Client: My target is the probable flagellum biosynthesis repressor protein FlbT 2 from Bradyrhizobium diazoefficiens.

Target sequence: MKISLRAGERIYINGAVLRVDRKVSVELVNDVMFLLEGQIMQASDATTAMRQLYFIVQLMLMNPTDVRDASALYGQHHAALVAVCESREMLDGLVAIDELVGATRYFEALKRIRALFPVEQAILAGVATDIPFEAA

Starting nanobody, numbered sequentially along the chain: QLQLVESGGGLVQAGGSLRLSCTASGRTFLMGWFRQGPGKEREFVALIFVVNGSTYYADSVKGRFTISRDNAKNTLYLQMNSLKSEDTAVYYCAAIGYDDDTGIPSLYWGKGTRVTVSS

A model of the two together, with the target as the first chain:
């Protein structure tokens, strides 16, 4: 797998954090766990419940020695989301995420959570992106 | 490295109240309380997200405990009301902040403050 990194961009690879001083292309010649800087959620971006869930799972992936305590945070947050969720798509996603987290497949869980950000955004907007269906 | 200093623990009679405080030395974005009772594993009590103030509680403390934060003082609070003997524990402040060396989010712990609830 080839990865393009911009000047100053960071990558987390299997416990190491690397930063490049110029645009580079890096080939991962075998399978490893990694996060690109854009996949590492910052505190300022954890503004919604699903982004907060991402942030907690990200902690579990990046801090293996803290997984037990981070799992408690995850469990409380996930249960709160399930309790208030009215979207079938979101509920199905939350179930899939919980199965992945329970199987310690944190990177896959992060991908599933990120895929739900547009779904959450539509819900939070109250489906405000509804264009009145004024068909001619 | 982020440091967390708890205070406010002590001896209180059942039915009483205590307020715990935790001051953070640097930027945090999730803060919370855990507790460890005698002979028990550490358990979650409450958390708050700094960015929007969202709070979550363990079922065993809902309605009795309130977590809050003062942004100006960088201080986390736990108001504990209607205390029970089962609430006897060392209470630990926890926070997610950035690791000074790597810049990635990490979990940090205070030293703990003891709460003893007597009958």
């Amino acid at each position: 797998m080839k990865i393009s990194l911009r000047a100053g961009e960071r990558i987390y690879i299997n416990g190491a954090v690397l930063r490049v001083d110029r645009k580079v292309s890096v080939e991962l010649v075998n399978d490893v766990m990694f996060l690109l800087e854009g996949q590492i959620m910052q505190a300022s971006d954890a503004t919604t419940a699903m982004r907060q869930l991402y942030f907690i799972v990200q902690l579990m992936l990046m801090n293996p020695t803290d997984v037990r305590d981070a799992s408690a945070l995850y469990g409380q947050h996930h249960a709160a989301l399930v309790a208030v969720c009215e979207s079938r798509e979101m509920l199905d996603g939350l179930v899939a995420i919980d199965e992945l987290v329970g199987a310690t497949r944190y990177f896959e869980a992060l991908k599933r959570i990120r895929a739900l950000f547009p779904v959450e955004q539509a819900i939070l907007a109250g489906v405000a992106t509804d264009i009145p269906f004024e068909a001619a | 490295q982020l440091q967390l200093v708890e205070s406010g623990g002590g001896l209180v009679q059942a039915g009483g109240s205590l307020r715990l405080s935790c001051t953070a030395s640097g930027r945090t974005f999730l803060m919370g309380w855990f507790r460890q009772g005698p002979g028990k594993e550490r358990e979650f009590v409450a958390l708050i997200f700094v960015v929007n103030g969202s709070t979550y509680y363990a079922d065993s403390v809902k309605g009795r405990f309130t977590i809050s934060r003062d942004n100006a003082k960088n201080t986390l609070y736990l108001q504990m009301n209607s205390l029970k003997s089962e609430d006897t524990a060392v209470y630990y402040c926890a926070a997610i902040g950035y690791d000074d060396d790597t810049g990635i989010p990490s979990l940090y712990w205070g030293k703990g403050t003891r709460v003893t609830v007597s009958s």

Consultant: All the structures and binding outcomes we discuss are computed predictions, not measurements.

Client: In terms of binding, is the binder's Tyr56→Leu + Ile104→Val variant an improvement or a regression over the start?

Consultant: Neither; it is predicted to perform on par. Leu56 loses tyrosine's hydrogen bond to target His77 and its contact with Ala80, but rests against target Gln76 and His77. The shorter Val104 keeps target Met62 while letting go of Tyr12 and Val17. These losses appear tolerable, and the starting sequence remains the parent, the design we build on.

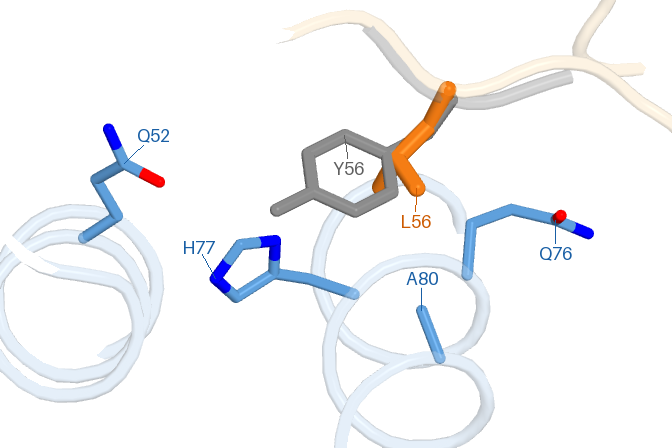
Tyr56→Leu near target Gln76, His77 and Ala80, with the old side chain gray, the new one orange and target residues blue. In every panel, a dashed line is a polar contact in that particular model; the discussion ignores those that don't recur across predictions.

Client: How would you characterise the impact of Ile96→Val + Tyr98→Ala on the bound state?

Consultant: The modelled bound state is stabilised. Val96 covers target Phe55 and Leu59 as isoleucine does. Ala98 gives up tyrosine's hydrogen bonds to target Gln42 and the Ala43 backbone, and finds no lasting partner. The contacts don't explain the gain, and neither substitution can be credited alone. Both carry forward.

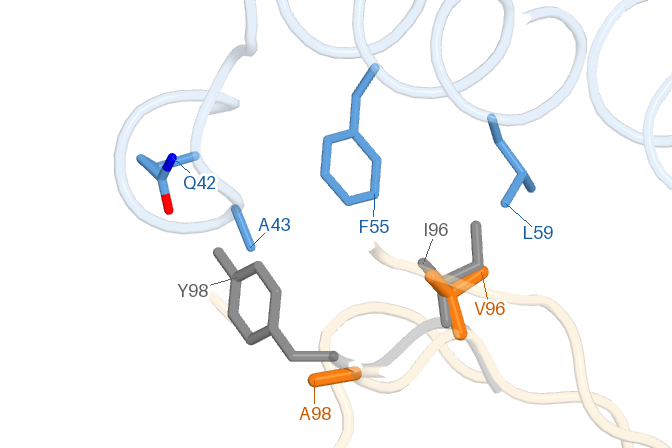
Ile96→Val + Tyr98→Ala beside target Gln42, Ala43, Phe55 and Leu59.

Client: Before I put Phe29→Asp + Ala98→Glu on the order sheet, does it hurt binding?

Consultant: No, it's predicted to be essentially neutral. Asp29 stays against target Ala43 but loses the ring's contact with target Phe55, while Glu98 only grazes target Gln42. Both positions seem peripheral enough to accept a charge. The parent is unchanged.

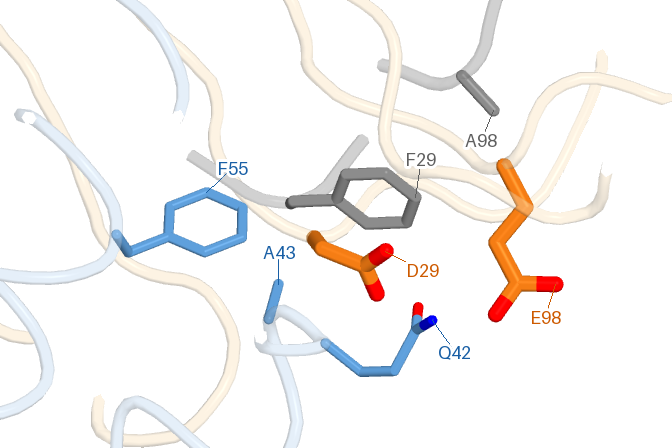
Phe29→Asp + Ala98→Glu with target Gln42, Ala43 and Phe55.

Client: Is binding preserved in the Phe29→Asp + Pro105→Asp + Leu107→Phe variant?

Consultant: Preserved and improved, the prediction says. Asp29 again keeps only target Ala43. Asp105, like proline, lies against target Phe55 and makes a backbone hydrogen bond to Asn63. Phe107 loses leucine's backbone hydrogen bond to target Asp66, but extends the packing from Asp66 and Asp69 to Ala70 and Leu73. A broad ring covering more of that helix plausibly helps, though its effect isn't isolated. This becomes the parent.

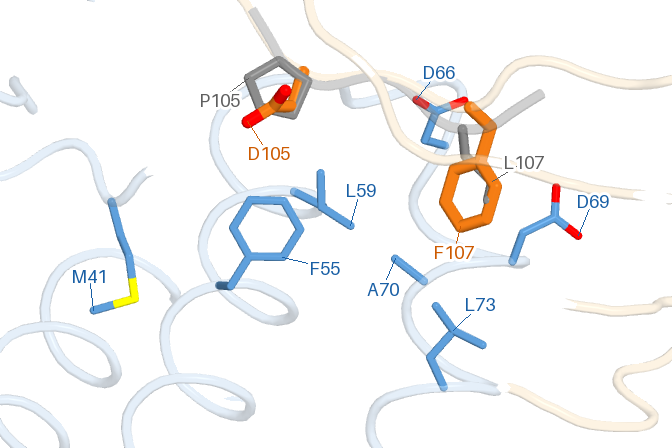
Leu107→Phe + Pro105→Asp among target Phe55, Asp66, Asp69, Ala70 and Leu73.

Client: Is Leu30→Ala + Ser106→Arg expected to be affinity-enhancing or affinity-reducing?

Consultant: Expected to be enhancing. Ala30 drops a marginal contact with target Phe55. Where Ser106 brushes only target Asn63, arginine also skims Leu59 and Asp66. Its positive charge may suit that acidic neighbourhood, although no salt bridge appears. Elsewhere, binder Phe44 gains target Ala72 and binder Phe49 gains target Phe55, while binder Phe34 and Phe107 leave target Leu73, so a small resettling could also contribute. Both substitutions join the parent.

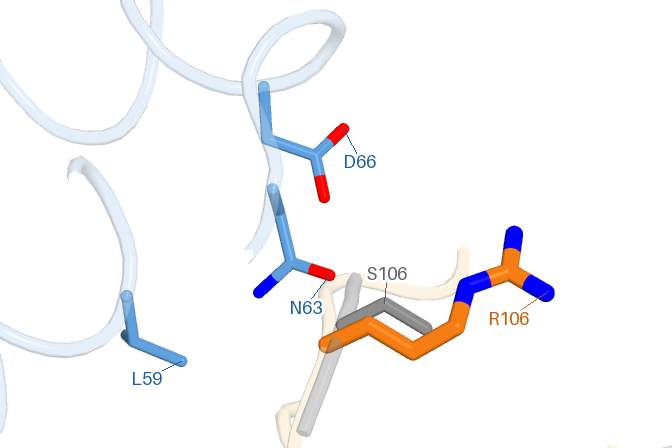
Ser106→Arg near target Leu59, Asn63 and Asp66.

Client: Does Ile104→Leu + Phe107→Arg give better affinity than the parent has?

Consultant: No, far poorer predicted affinity, with no reliable bound arrangement. In the parent, Ile104 sits against target Val17 and Met62, and Phe107 against target Leu59, Asp66, Asp69 and Ala70. Those aspartates might seem to invite arginine, but the patch may need nonpolar cover more. Leucine's different branching could also matter. We keep the parent.

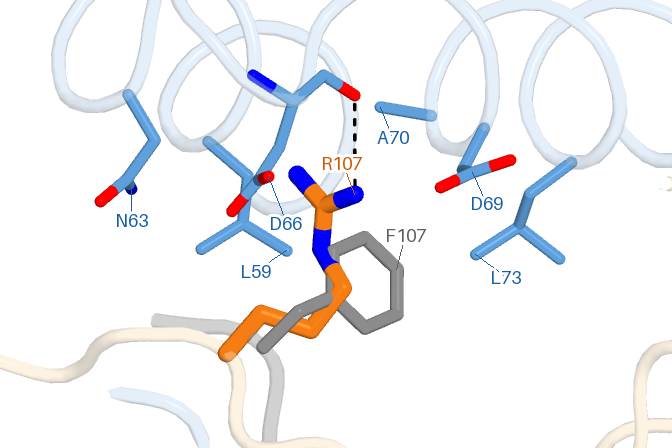
Phe107→Arg with target Leu59, Asp66, Asp69 and Ala70.

Client: Is Asp29→Phe + Ala98→Gln an improvement or a regression in binding?

Consultant: A large predicted regression. Phe29 adds target Ala46 and Phe55 to the existing Ala43 contact, and Gln98 just reaches target Gln42. Meanwhile, binder Phe44 loses target Ala72 and binder Phe49 loses target Phe55. The restored ring might disturb that packing, but the contacts don't account for so large a drop. Neither substitution is kept.

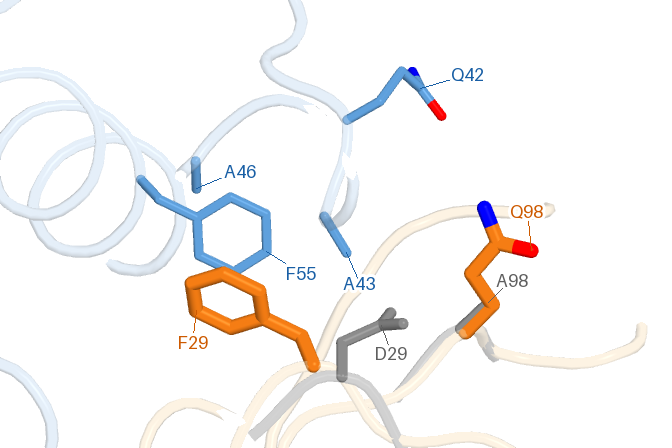
Asp29→Phe + Ala98→Gln beside target Gln42, Ala43, Ala46 and Phe55.

Client: What does Ala98→Glu + Asp105→Ser + Phe107→Ile do to the bound state?

Consultant: It is computed to be destabilised. Glu98 hardly meets target Gln42, and Ser105 preserves aspartate's contacts with target Phe55 and Asn63. Ile107 holds target Asp66 and Ala70 but loses Leu59 and Asp69. Reduced coverage there is a reasonable suspect, although the charge changes at binder positions 98 and 105 could contribute. The parent stands.

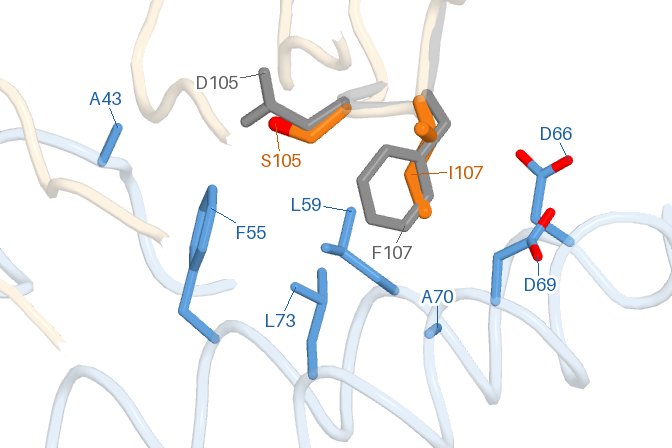
Phe107→Ile + Asp105→Ser among target Phe55, Leu59, Asp66, Asp69 and Ala70.

Client: Before I order Asn52→Phe + Ile104→Ser, tell me: does it hurt binding?

Consultant: Yes, predicted binding suffers badly, and the binder can't be placed with confidence. The parent's Asn52 hydrogen-bonds to target Gln52 and the Thr47 backbone, which a phenylalanine side chain cannot do. Serine at 104 also offers little to the target's hydrophobic Val17 and Met62. Either mismatch could be responsible, and both are discarded.

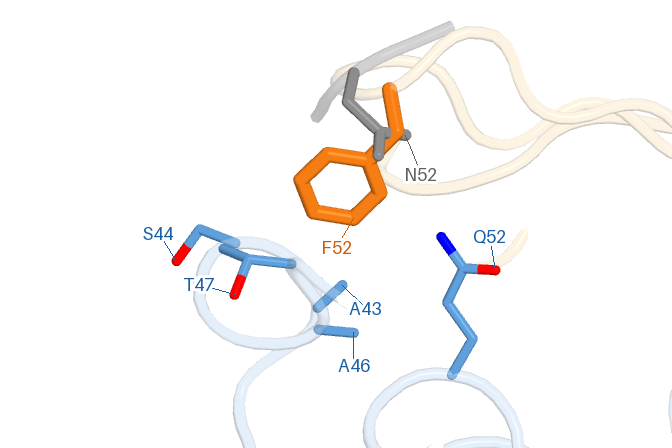
Asn52→Phe near target Ala46, Thr47 and Gln52.

Client: Does binding survive in the Asp105→Ile + Phe107→Lys variant?

Consultant: No, it's predicted to be greatly reduced, leaving no trustworthy contacts to inspect. Lysine replaces the ring over target Leu59 and Ala70 with a flexible, charged chain, echoing the Arg107 design. Ile105 removes a charge and adds a branched side chain beside target Phe55, so the cause remains ambiguous. The parent stays.

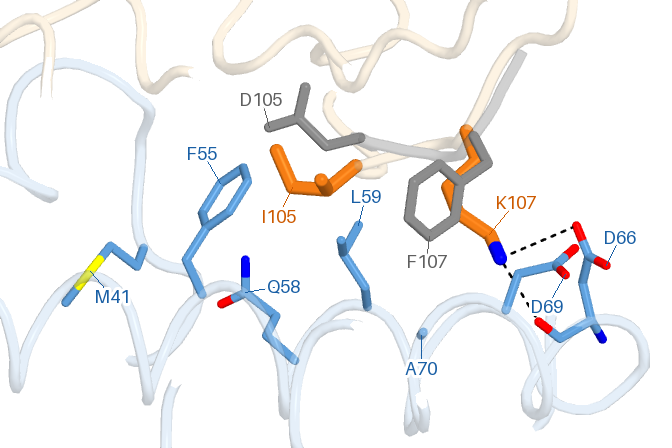
Phe107→Lys + Asp105→Ile with target Phe55, Leu59, Asp66, Asp69 and Ala70.

Client: Should I expect Tyr56→Lys + Thr102→Asp to enhance or reduce affinity?

Consultant: It is expected to reduce it. Lys56 retains target His77 but loses tyrosine's packing and hydrogen bond with target Gln52. Binder Asn52 loses its bond to that glutamine too, although binder Ser54 picks one up, and binder Phe49 leaves target Phe55 and Ile56. Asp102 loses threonine's contact with target Val17, and its backbone hydrogen bond moves from target Arg10 to Arg19. Both regions appear loosened, so we stay with the parent.

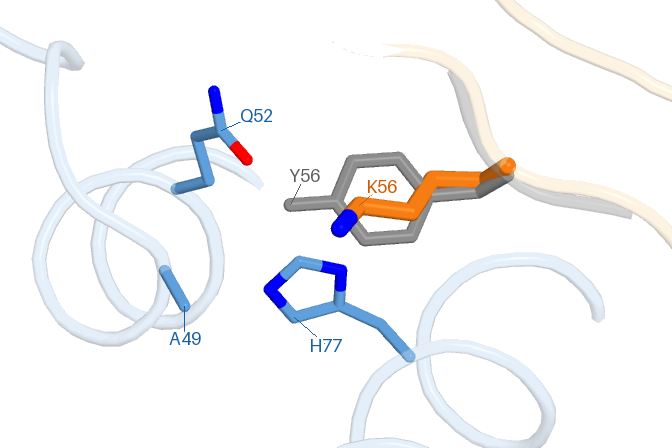
Tyr56→Lys beside target Ala49, Gln52 and His77.

Client: Does Val50→Leu + Gly97→Ala beat the parent on affinity?

Consultant: No, modelled affinity is about equal. Neither position steadily engages the target before or after, which probably explains why a little extra bulk is tolerated. Binder Tyr56 gains contact with the target's terminal Ala135 and Ala136, without evident benefit. The parent is retained.

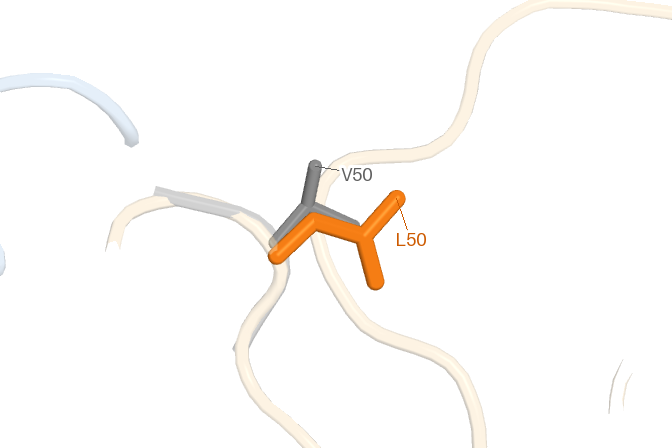
Val50→Leu, with no target residue close enough to be drawn.

Client: For binding, is Val96→Tyr + Thr102→Asp + Ile104→Met a step forward or back?

Consultant: A long step back in the prediction, which yields no convincing complex. Tyrosine may be too large for Val96's place against target Phe55 and Leu59. The other substitutions alter the loop lying on target Arg10, Val17 and Met62, and Asp102 also features in the Lys56 design. Their effects can't be separated, and none carries forward.

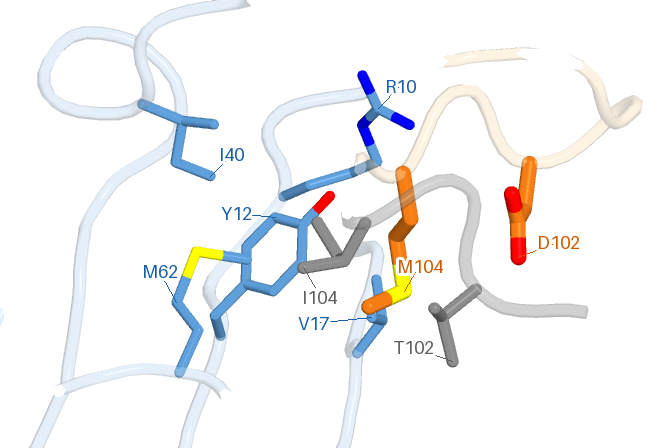
Ile104→Met + Thr102→Asp near target Arg10, Tyr12, Val17 and Met62.

Client: How would you describe the effect of Val51→Asn + Phe107→Thr on the bound state?

Consultant: It is predicted to be strongly destabilised, and its geometry is uncertain. The parent's Val51 nestles against target Ser44 and Thr47, while Phe107 spans target Leu59 and the helix around Asp69. Both become polar, and threonine is much smaller than the ring, so lost packing is a likely cause. The parent is unchanged.

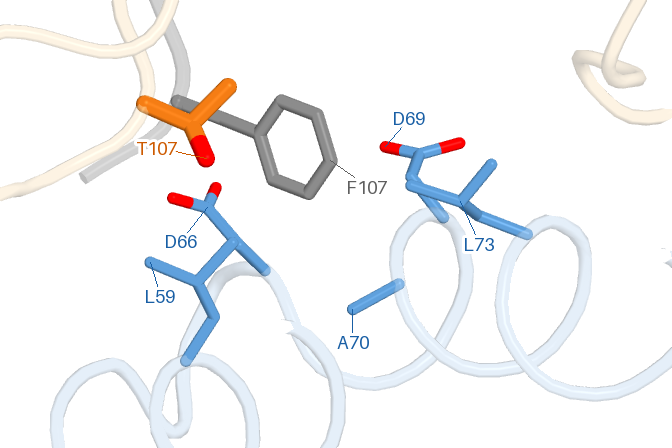
Phe107→Thr with target Leu59, Asp66, Asp69, Ala70 and Leu73.

Client: If I add Val96→Trp + Arg106→Gln to the order, will binding suffer?

Consultant: Yes, severely, according to the prediction, and no dependable placement emerges. Tryptophan probably crowds target Phe55 and Leu59, where valine and isoleucine both fit. Gln106 also removes the positive charge near target Asp66, which may matter despite arginine's light contact. Neither is adopted.

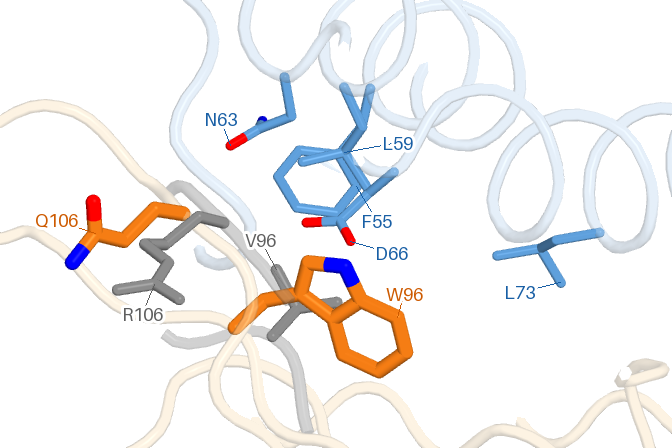
Val96→Trp + Arg106→Gln among target Phe55, Leu59, Asn63 and Asp66.

Client: Is binding preserved with Phe49→Val + Asn52→Ser + Val96→Trp?

Consultant: No, computed binding falls sharply, again without a credible bound structure. Val49 shrinks the side chain covering target Gln52, Phe55 and Ile56. Ser52 may be too short for asparagine's hydrogen bonds to target Thr47 and Gln52. Trp96 fits the suspicion that large rings crowd this position, though no design tests that alone. The parent stands.

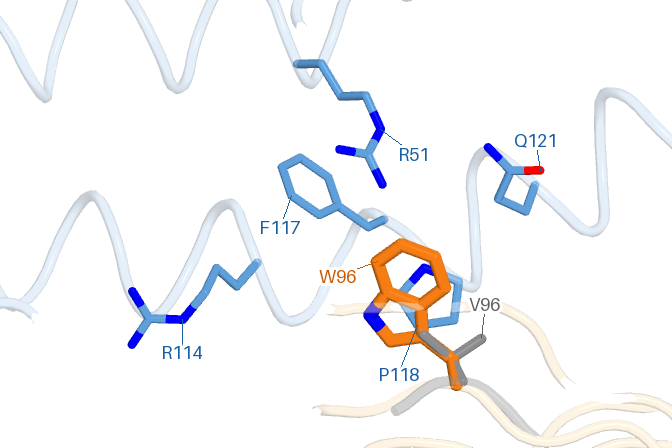
Val96→Trp, with the old binder laid onto the new pose, near target Arg51, Arg114, Phe117, Pro118 and Gln121.

Client: Which design comes out best overall?

Consultant: The one carrying Phe29→Asp + Leu30→Ala + Ile96→Val + Tyr98→Ala + Pro105→Asp + Ser106→Arg + Leu107→Phe. It is predicted to bind far better than the start, with a confidently modelled interface.

Its sequence: QLQLVESGGGLVQAGGSLRLSCTASGRTDAMGWFRQGPGKEREFVALIFVVNGSTYYADSVKGRFTISRDNAKNTLYLQMNSLKSEDTAVYYCAAVGADDDTGIDRFYWGKGTRVTVSS

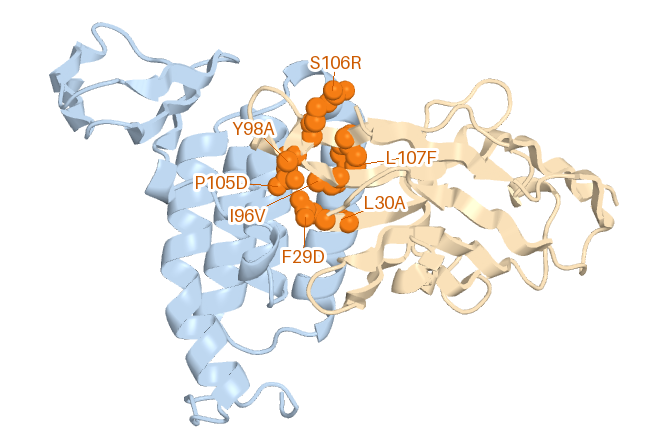
The whole final complex, with the target pale blue, the binder pale orange and side chains that differ from the start as orange spheres.

Client: So what does this target want from a binder?

Consultant: The predictions favor well-fitted nonpolar cover for its helices. That means a compact Val96 on target Phe55 and Leu59, an aromatic Phe107 across target Leu59, Asp66, Asp69 and Ala70, and Phe49 on target Phe55 and Ile56. Binder Phe44 and Leu47 cover target Leu73, Val51 meets target Ser44 and Thr47, and an aliphatic Ile104 reaches target Val17 and Met62.

Around that packing, they favor keeping specific polar partners: binder Asn52 and Tyr56 for target Gln52, binder Arg42 for target Asp69, and backbone hydrogen bonds from binder Thr102 and Asp105 to target Arg10 and Asn63. At the binder's edges, Asp29, Ala30, Ala98 and Arg106 are favored despite touching little or nothing, so more contact is not automatically better.

They disfavor designs with large aromatics at binder position 96, charged or small polar residues at 107, aspartate at 102, or a replacement for Asn52. Since every substitution comes with at least one other, each of these preferences is an inference from combinations.